The target is the ORF6C domain-containing protein from Paenibacillus algorifonticola.

Target sequence: MIAERDKLIAELRARVIIRSPEQKLIQRAGRERVKLLLGGRDSAIYRRFSRKYFSSMWNGYRDKFNVRSFRDTRESDFDNAVLWIGTWQARGPLRISAEQIELELKEHEE

Starting nanobody, numbered sequentially rather than by an antibody scheme: DVQLVESGGGLVQPGGSLRLSCAASESISSWLLAAWYRQGPGEQRELVAVISRLGNTKYADSVKGRFTISRDNAKNMVYLLMSNLRPEDTAVYYCNRYAQDPWGQGTQVTVSS

Predicted starting complex, target first:
Amino acid sequence: MIAERDKLIAELRARVIIRSPEQKLIQRAGRERVKLLLGGRDSAIYRRFSRKYFSSMWNGYRDKFNVRSFRDTRESDFDNAVLWIGTWQARGPLRISAEQIELELKEHEE
Amino acid sequence: DVQLVESGGGLVQPGGSLRLSCAASESISSWLLAAWYRQGPGEQRELVAVISRLGNTKYADSVKGRFTISRDNAKNMVYLLMSNLRPEDTAVYYCNRYAQDPWGQGTQVTVSS
């Protein structure tokens, strides 16, 4: 009886999703990660690649946490979600393209 | 604006160890992430390690098993213990709450025989 009640309570708590403050923090985390990867909001690389980076990151996020939106993230996943965003990297083809353009811009400046 | 002061870098032989420290001008207890980054010559700044508010850690593949990030909220400090250092770990190391301005000056780590 006590073990069954504790299991039910744990199952109900597992359904709790993050609230608005956590949702805003995750959205900000995503913006800051892409900004870092692309050299700041004012860089030419950011202007060219930011949309592709955001799309790739949020698609990966939804797959990783099995959600239709980051707003539906479980509270139990919040710390893992923030860590995942903070260490996210673009997949090889997209990352290579951004690096190639950055190198070309530096050579042009010289 | 938060001020960040990294320290503990230096010249060390391959296989050696260093402990980096980061002092912040504000309480770090509210930081969702604390992180160490590094930037080698001609390279972009890259994430090395992160630690969450609850103490969960994640590391770049190149440093797993050799580096340990920790945070001491009471002392307002973030640390990076680096072991079994390699020449490719040579870089300026930076701490940050989440990859945003302002950055500190960093601390130079040089691994050379």
């Amino acid at each position: 009886m006590i073990a069954e009640r504790d299991k039910l309570i744990a199952e109900l708590r597992a359904r709790v999703i993050i609230r608005s403050p956590e949702q805003k923090l995750i959205q900000r985390a995503g913006r800051e990660r892409v900004k870092l990867l692309l050299g700041g909001r004012d860089s030419a690389i950011y202007r060219r690649f930011s949309r592709k980076y955001f799309s790739s990151m949020w698609n990966g996020y939804r797959d990783k946490f099995n959600v239709r939106s980051f707003r539906d993230t479980r509270e139990s996943d919040f710390d893992n979600a923030v860590l995942w965003i903070g260490t996210w990297q673009a997949r090889g083809p997209l990352r290579i393209s951004a690096e190639q353009i950055e190198l070309e811009l530096k050579e042009h400046e010289e | 604006d938060v001020q960040l002061v990294e320290s503990g870098g230096g010249l060390v032989q391959p296989g050696g160890s260093l402990r980096l420290s980061c002092a912040a001008s504000e309480s770090i207890s509210s930081w969702l992430l604390a992180a160490w980054y590094r930037q080698g010559p001609g390279e972009q700044r890259e994430l090395v390690a992160v630690i969450s508010r609850l103490g969960n850690t994640k590391y770049a593949d190149s440093v797993k098993g050799r580096f340990t990030i920790s945070r001491d909220n009471a002392k307002n400090m973030v640390y990076l213990l680096m072991s079994n250092l390699r020449p490719e770990d040579t870089a300026v190391y930076y701490c940050n709450r989440y990859a945003q301005d302002p950055w500190g000056q960093g601390t130079q780590v040089t691994v050379s025989s």

All structures and binding effects described here are computed predictions, not measurements.

## Candidate 1: R53L and A99M

The binder's R53, in CDR2, has no steady contact with the target, while A99, in CDR3, rests against target L36. Once R53L and A99M are introduced, binding is expected to fall sharply relative to the starting design, which remains the current lead.

No reliable pose emerges, so contacts cannot explain the loss, and neither mutation can be blamed alone.

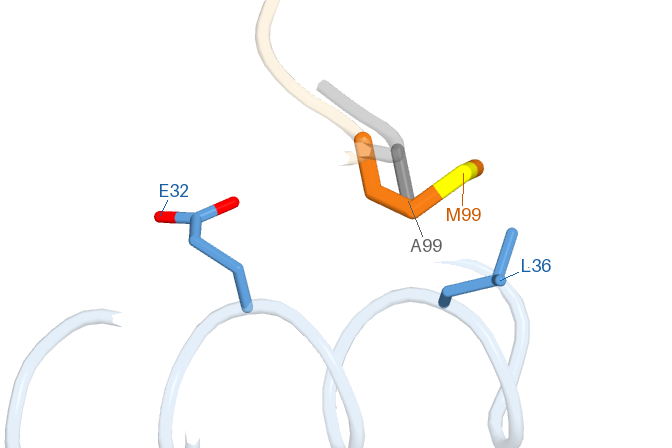
A99M beside target E32 and L36, with the old side chain in gray, the new one in orange and target residues in blue. In every panel, a dashed line is a polar contact in that particular model; the text counts only contacts that most of the models share.

## Candidate 2: L32V and S52Y

L32V shortens a CDR1 side chain that lies against target L25 and F78, and S52Y enlarges a CDR2 serine that touches target L83. The model says the pair weakens the interface, so neither is kept.

The binder cannot be placed with confidence. Lost hydrophobic contact and crowding by the tyrosine are both plausible causes.

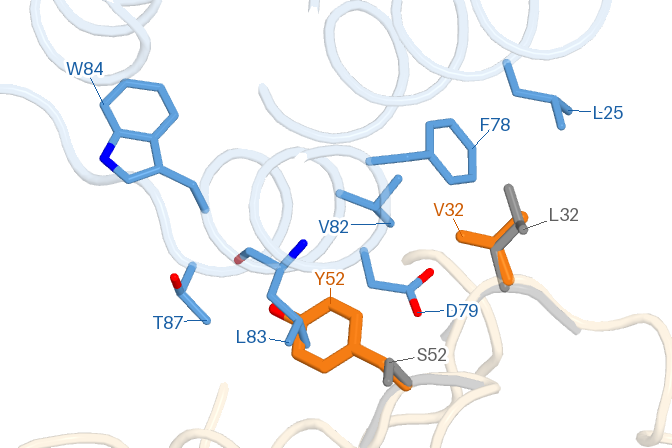
S52Y and L32V laid onto the earlier pose, near target L25, F78, D79 and L83.

## Candidate 3: Y98S

Y98S removes an aromatic ring from CDR3, where the tyrosine contacts target A29 and G86. The resulting complex is predicted to be tighter, and this candidate becomes the current lead.

S98 only grazes target E32 and G86, and the gains appear elsewhere. Binder L32 reaches target V82, while S52 and the backbone of L54 form hydrogen bonds to target D79. Removing the ring probably lets the other loops settle against the target's helices. A residue can make contacts of its own and still hinder the overall fit.

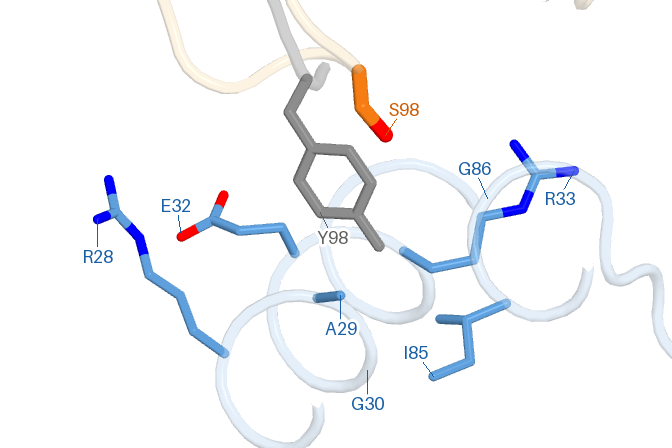
Y98S among target residues including A29, E32 and G86.

## Candidate 4: L54R

L54R places a positive charge in CDR2, where the leucine leans on target D79 and hydrogen-bonds to it through the backbone. For this binder, predicted association is strongly disfavored relative to the current lead.

Although arginine could in principle pair with aspartate, R54 finds no steady partner. The pose shifts: framework residues R45 and L47 gain contacts, but binder L32 loses target F78 and V82, and binder L33 loses target L83. The leucine may help seat CDR1 as well as its own loop.

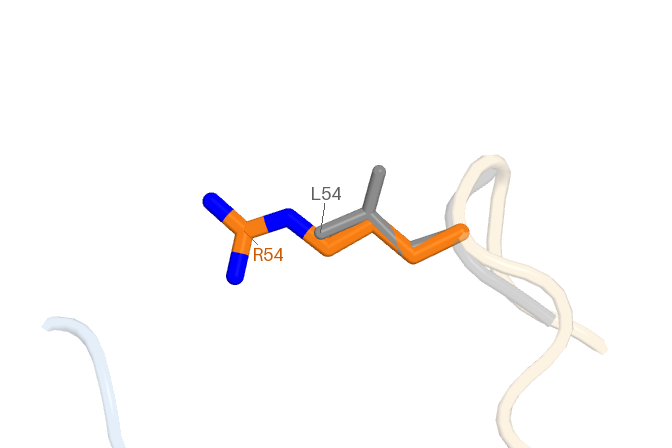
L54R, with the old binder laid onto the new pose and no target residue close enough to draw.

## Candidate 5: L33W and K58M

Binder L33 sits against target V82 and L83, and binder K58 lies along target L83 and T87. With L33W and K58M in place, binding is expected to drop far below that of the current lead.

The model settles on no dependable pose. Tryptophan may be too large for the leucine's site, but its effect cannot be separated from the loss of lysine.

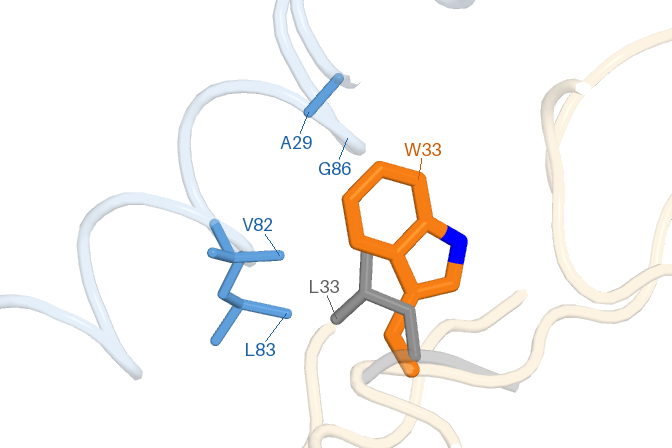
L33W laid onto the earlier pose, with target A29, V82, L83 and G86.

## Candidate 6: S52Q

S52Q lengthens the CDR2 side chain that now hydrogen-bonds to target D79. According to the model, it greatly weakens the interface, and the serine stays.

There is no trustworthy pose to inspect. Glutamine can also donate hydrogen bonds, so the likely difficulty is geometric: its amide may extend too far for a site that suits a short hydroxyl-bearing side chain.

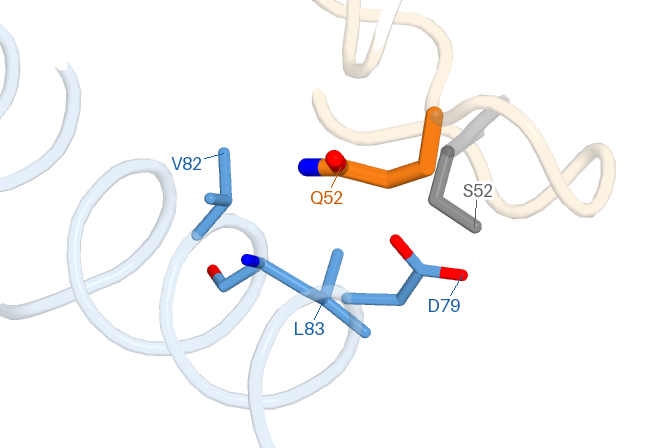
S52Q beside target D79, V82 and L83.

## Candidate 7: S98I

S98I puts a branched hydrophobic side chain where serine only brushes target E32 and G86. The complex is predicted to be looser than with the current lead.

I98 contacts target A29, but the pose shifts. Binder L47 gains target G86, while binder L32, Y37 and V50 lose target V82, L36 and T87, respectively. As with tyrosine, bulk at position 98 seems to buy local contact at the expense of the wider interface.

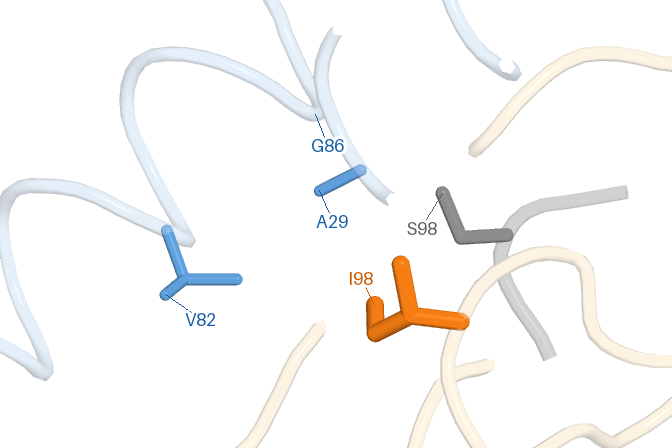
S98I with target A29, V82 and G86.

## Candidate 8: L54Y and A99F

L54Y and A99F introduce aromatic rings at binder positions that touch target D79 and L36, respectively. For the binder carrying both, computed association is less favorable than for the current lead.

The nanobody adopts a different pose, with F99 against target L25, A29 and V82 and Y54 lacking any steady contact. The new hydrophobic packing apparently does not make up for the arrangement it replaces, though each mutation's share is unknown.

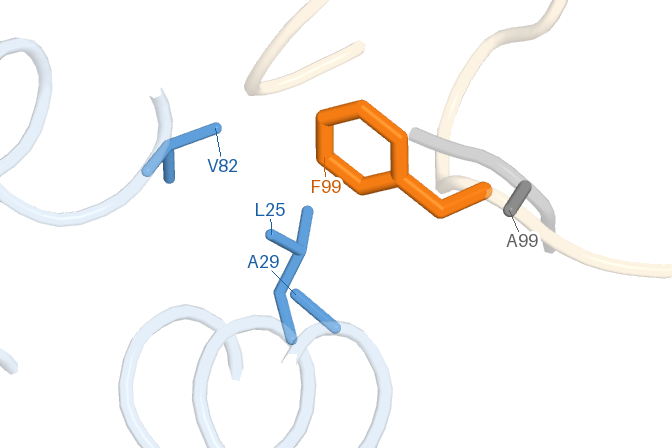
A99F near target L25, A29 and V82, with the old binder laid onto the new pose.

## Candidate 9: L54F

L54F keeps position 54 hydrophobic but replaces the leucine on target D79 with an aromatic residue. Once this change is made, binding is expected to decrease steeply relative to the current lead.

F54 has no lasting contact, and the pose shifts. Among other changes, binder L33 trades target L83 for L25, and binder L32 loses target V82. Arginine, tyrosine and phenylalanine all lose hold of D79, suggesting that leucine's size and shape matter more than hydrophobicity alone.

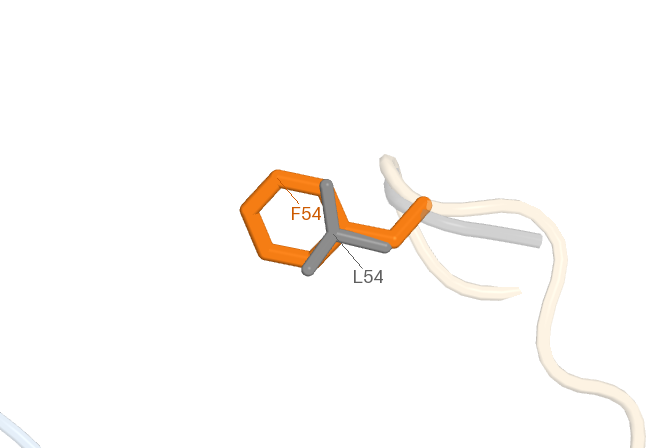
L54F, with the old binder superposed on the new pose and no target residue within drawing range.

## Candidate 10: N56G and S98Y

N56G removes a CDR2 side chain at a position that hydrogen-bonds to target D79. S98Y restores the original tyrosine where serine lightly touches target E32 and G86. The model says the combination weakens the interface, and the current lead stands.

In a different pose, Y98 contacts target L25, A29 and V82 and hydrogen-bonds to the V82 backbone, while G56 scarcely reaches D79. Renewed bulk at 98, the lost bond at 56, or both could be responsible.

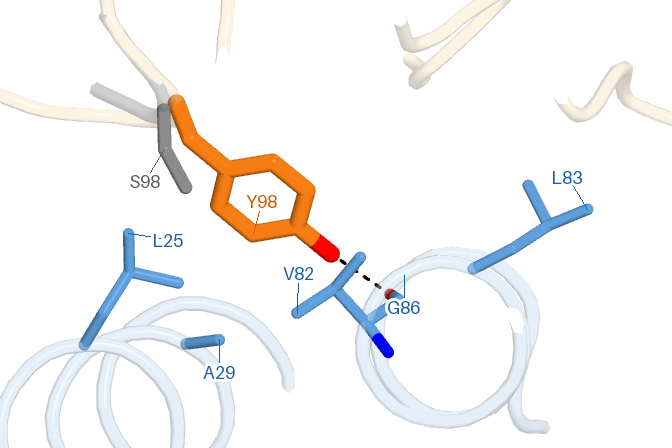
S98Y near target L25, A29 and V82, with the old binder laid onto the new pose.

## Candidate 11: V50N

V50N makes a CDR2 position polar where valine nestles against target L83 and T87. The modelled complex is much looser than with the current lead.

No convincing pose is found. A likely reason is that burying an amide against a largely nonpolar patch strips away its water without supplying adequate hydrogen bonds in return.

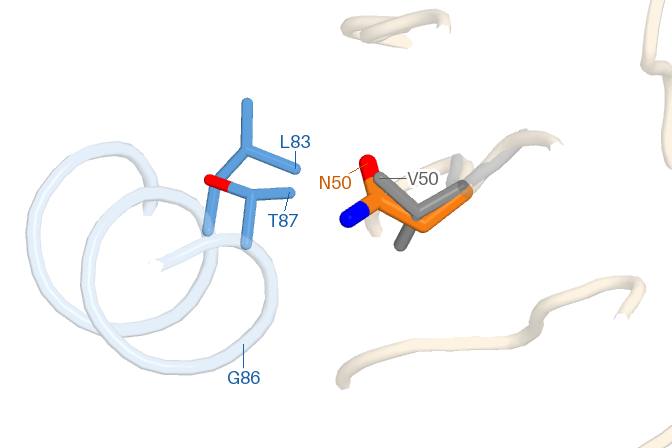
V50N laid onto the earlier pose, with target L83, G86 and T87.

## Candidate 12: S98G and Q100Y

In CDR3, S98G removes the side chain that skims target E32 and G86, and Q100Y replaces a glutamine resting on E32. For the binder carrying both, predicted association is favored over the current lead, so both are carried forward.

G98 has only a faint contact with target E32, while Y100 lies against target R28 and E32. Binder D101 gains a salt bridge to target K35, although binder V50 loses target T87. The ring may pack along the nonpolar stems of the charged residues, and glycine may give the loop room, but neither effect is isolated.

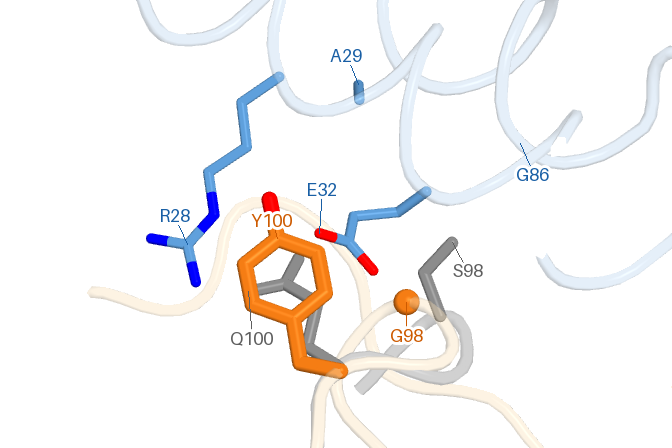
Q100Y and S98G with target R28, A29, E32 and G86.

## Candidate 13: R53G

R53G deletes a CDR2 side chain that makes only glancing contact with target D79. With glycine here, binding is expected to fall far short of the current lead.

The pose is uncertain, and so slight a contact does not explain so large a loss. Arginine may support the loop's shape or offer a favorable charge near D79.

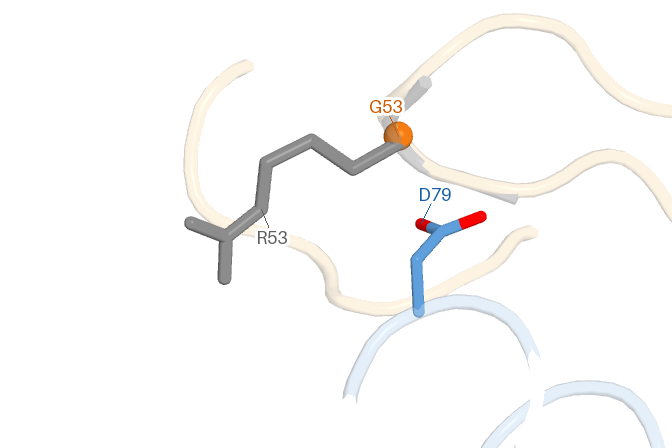
R53G laid onto the earlier pose, beside target D79.

## Candidate 14: R53Y

R53Y exchanges the same arginine, at the edge of target D79, for a large neutral residue. The model indicates a much weaker interface, and R53 is retained.

Again the binder has no well-defined placement. Size alone appears unable to substitute for arginine. Together with R53G and the earlier pair containing R53L, this suggests an electrostatic or structural role that direct contacts do not reveal.

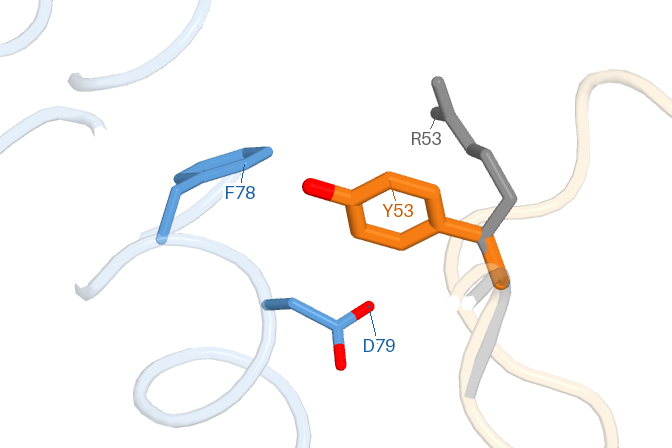
R53Y laid onto the earlier pose, beside target F78 and D79.

## Candidate 15: A99N

A99N replaces the CDR3 alanine on target L36 with a compact polar residue. The complex is predicted to be tighter, making this candidate the current lead.

N99 keeps the L36 contact, adds packing against target E32 and R33, and hydrogen-bonds to R33 and the backbone of target G86. Binder V50 regains target T87, and framework W103 meets target L36. The amide probably helps because polar partners lie within its reach.

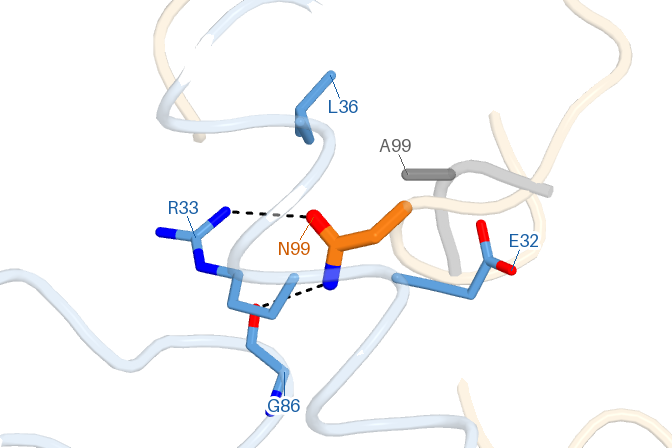
A99N with target E32, R33, L36 and G86.

## Candidate 16: S52N

S52N substitutes a short amide for the serine that hydrogen-bonds to target D79. For this binder, computed association is disfavored relative to the current lead, and the mutation is dropped.

N52 hydrogen-bonds to target N80 and the D79 backbone and touches target L83. Binder R53 gains a salt bridge to D79, but binder L54 and N56 lose their hydrogen bonds to it. Binder N99 also swaps its bond to target R33 for one to the E32 backbone. The new interactions seem to be worth less than the network they disturb.

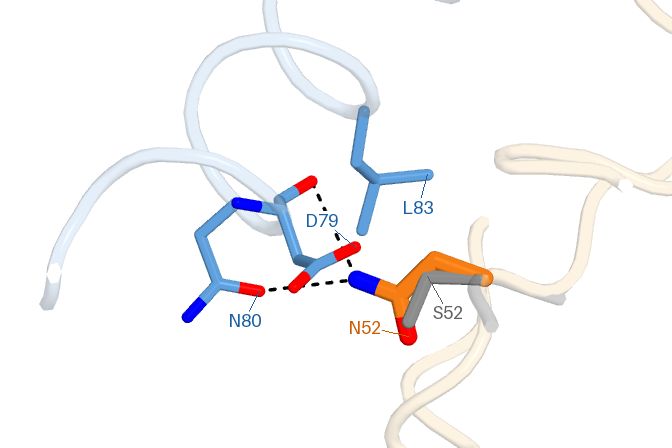
S52N with target D79, N80 and L83.

## The resulting design

The best design is candidate 15, which differs from the start by Y98G, A99N and Q100Y. It is predicted to bind far better than the starting nanobody, and its interface is modelled with confidence.

Final sequence: DVQLVESGGGLVQPGGSLRLSCAASESISSWLLAAWYRQGPGEQRELVAVISRLGNTKYADSVKGRFTISRDNAKNMVYLLMSNLRPEDTAVYYCNRGNYDPWGQGTQVTVSS

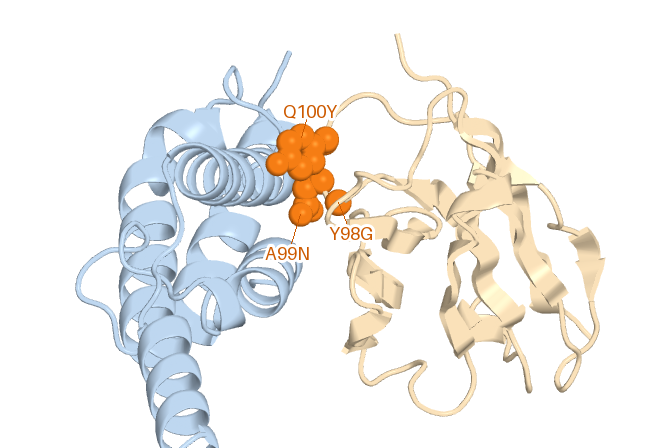
The whole final complex, with the target in pale blue, the binder in pale orange and the side chains that differ from the start as orange spheres.

## What the target wants from a binder

The predictions favor medium-sized aliphatic side chains on the target's hydrophobic patch. Binder L32 covers target L25, F78 and V82, binder L33 covers V82 and L83, and binder V50 and K58 lie against L83 and T87. The framework contributes too, with Y37 and W103 on target L36, L47 on target T87, and Q44 hydrogen-bonded to target E102.

Around target D79, they favor preserving CDR2: a small serine at 52, leucine at 54, probably asparagine at 56, and arginine at 53 despite its sparse contact. In CDR3, they favor a very small residue at 98 and asparagine at 99, bonded to target R33 and G86. Tyrosine at 100 appears to suit target R28 and E32, though it enters only alongside glycine at 98, and binder D101 pairs with target K35.

The predictions argue against bulk at binder position 98, larger side chains at 52 and 54, a polar amide at 50 and replacement of R53. They also caution against judging a mutation by its own new contacts, which can come at the cost of the fit elsewhere.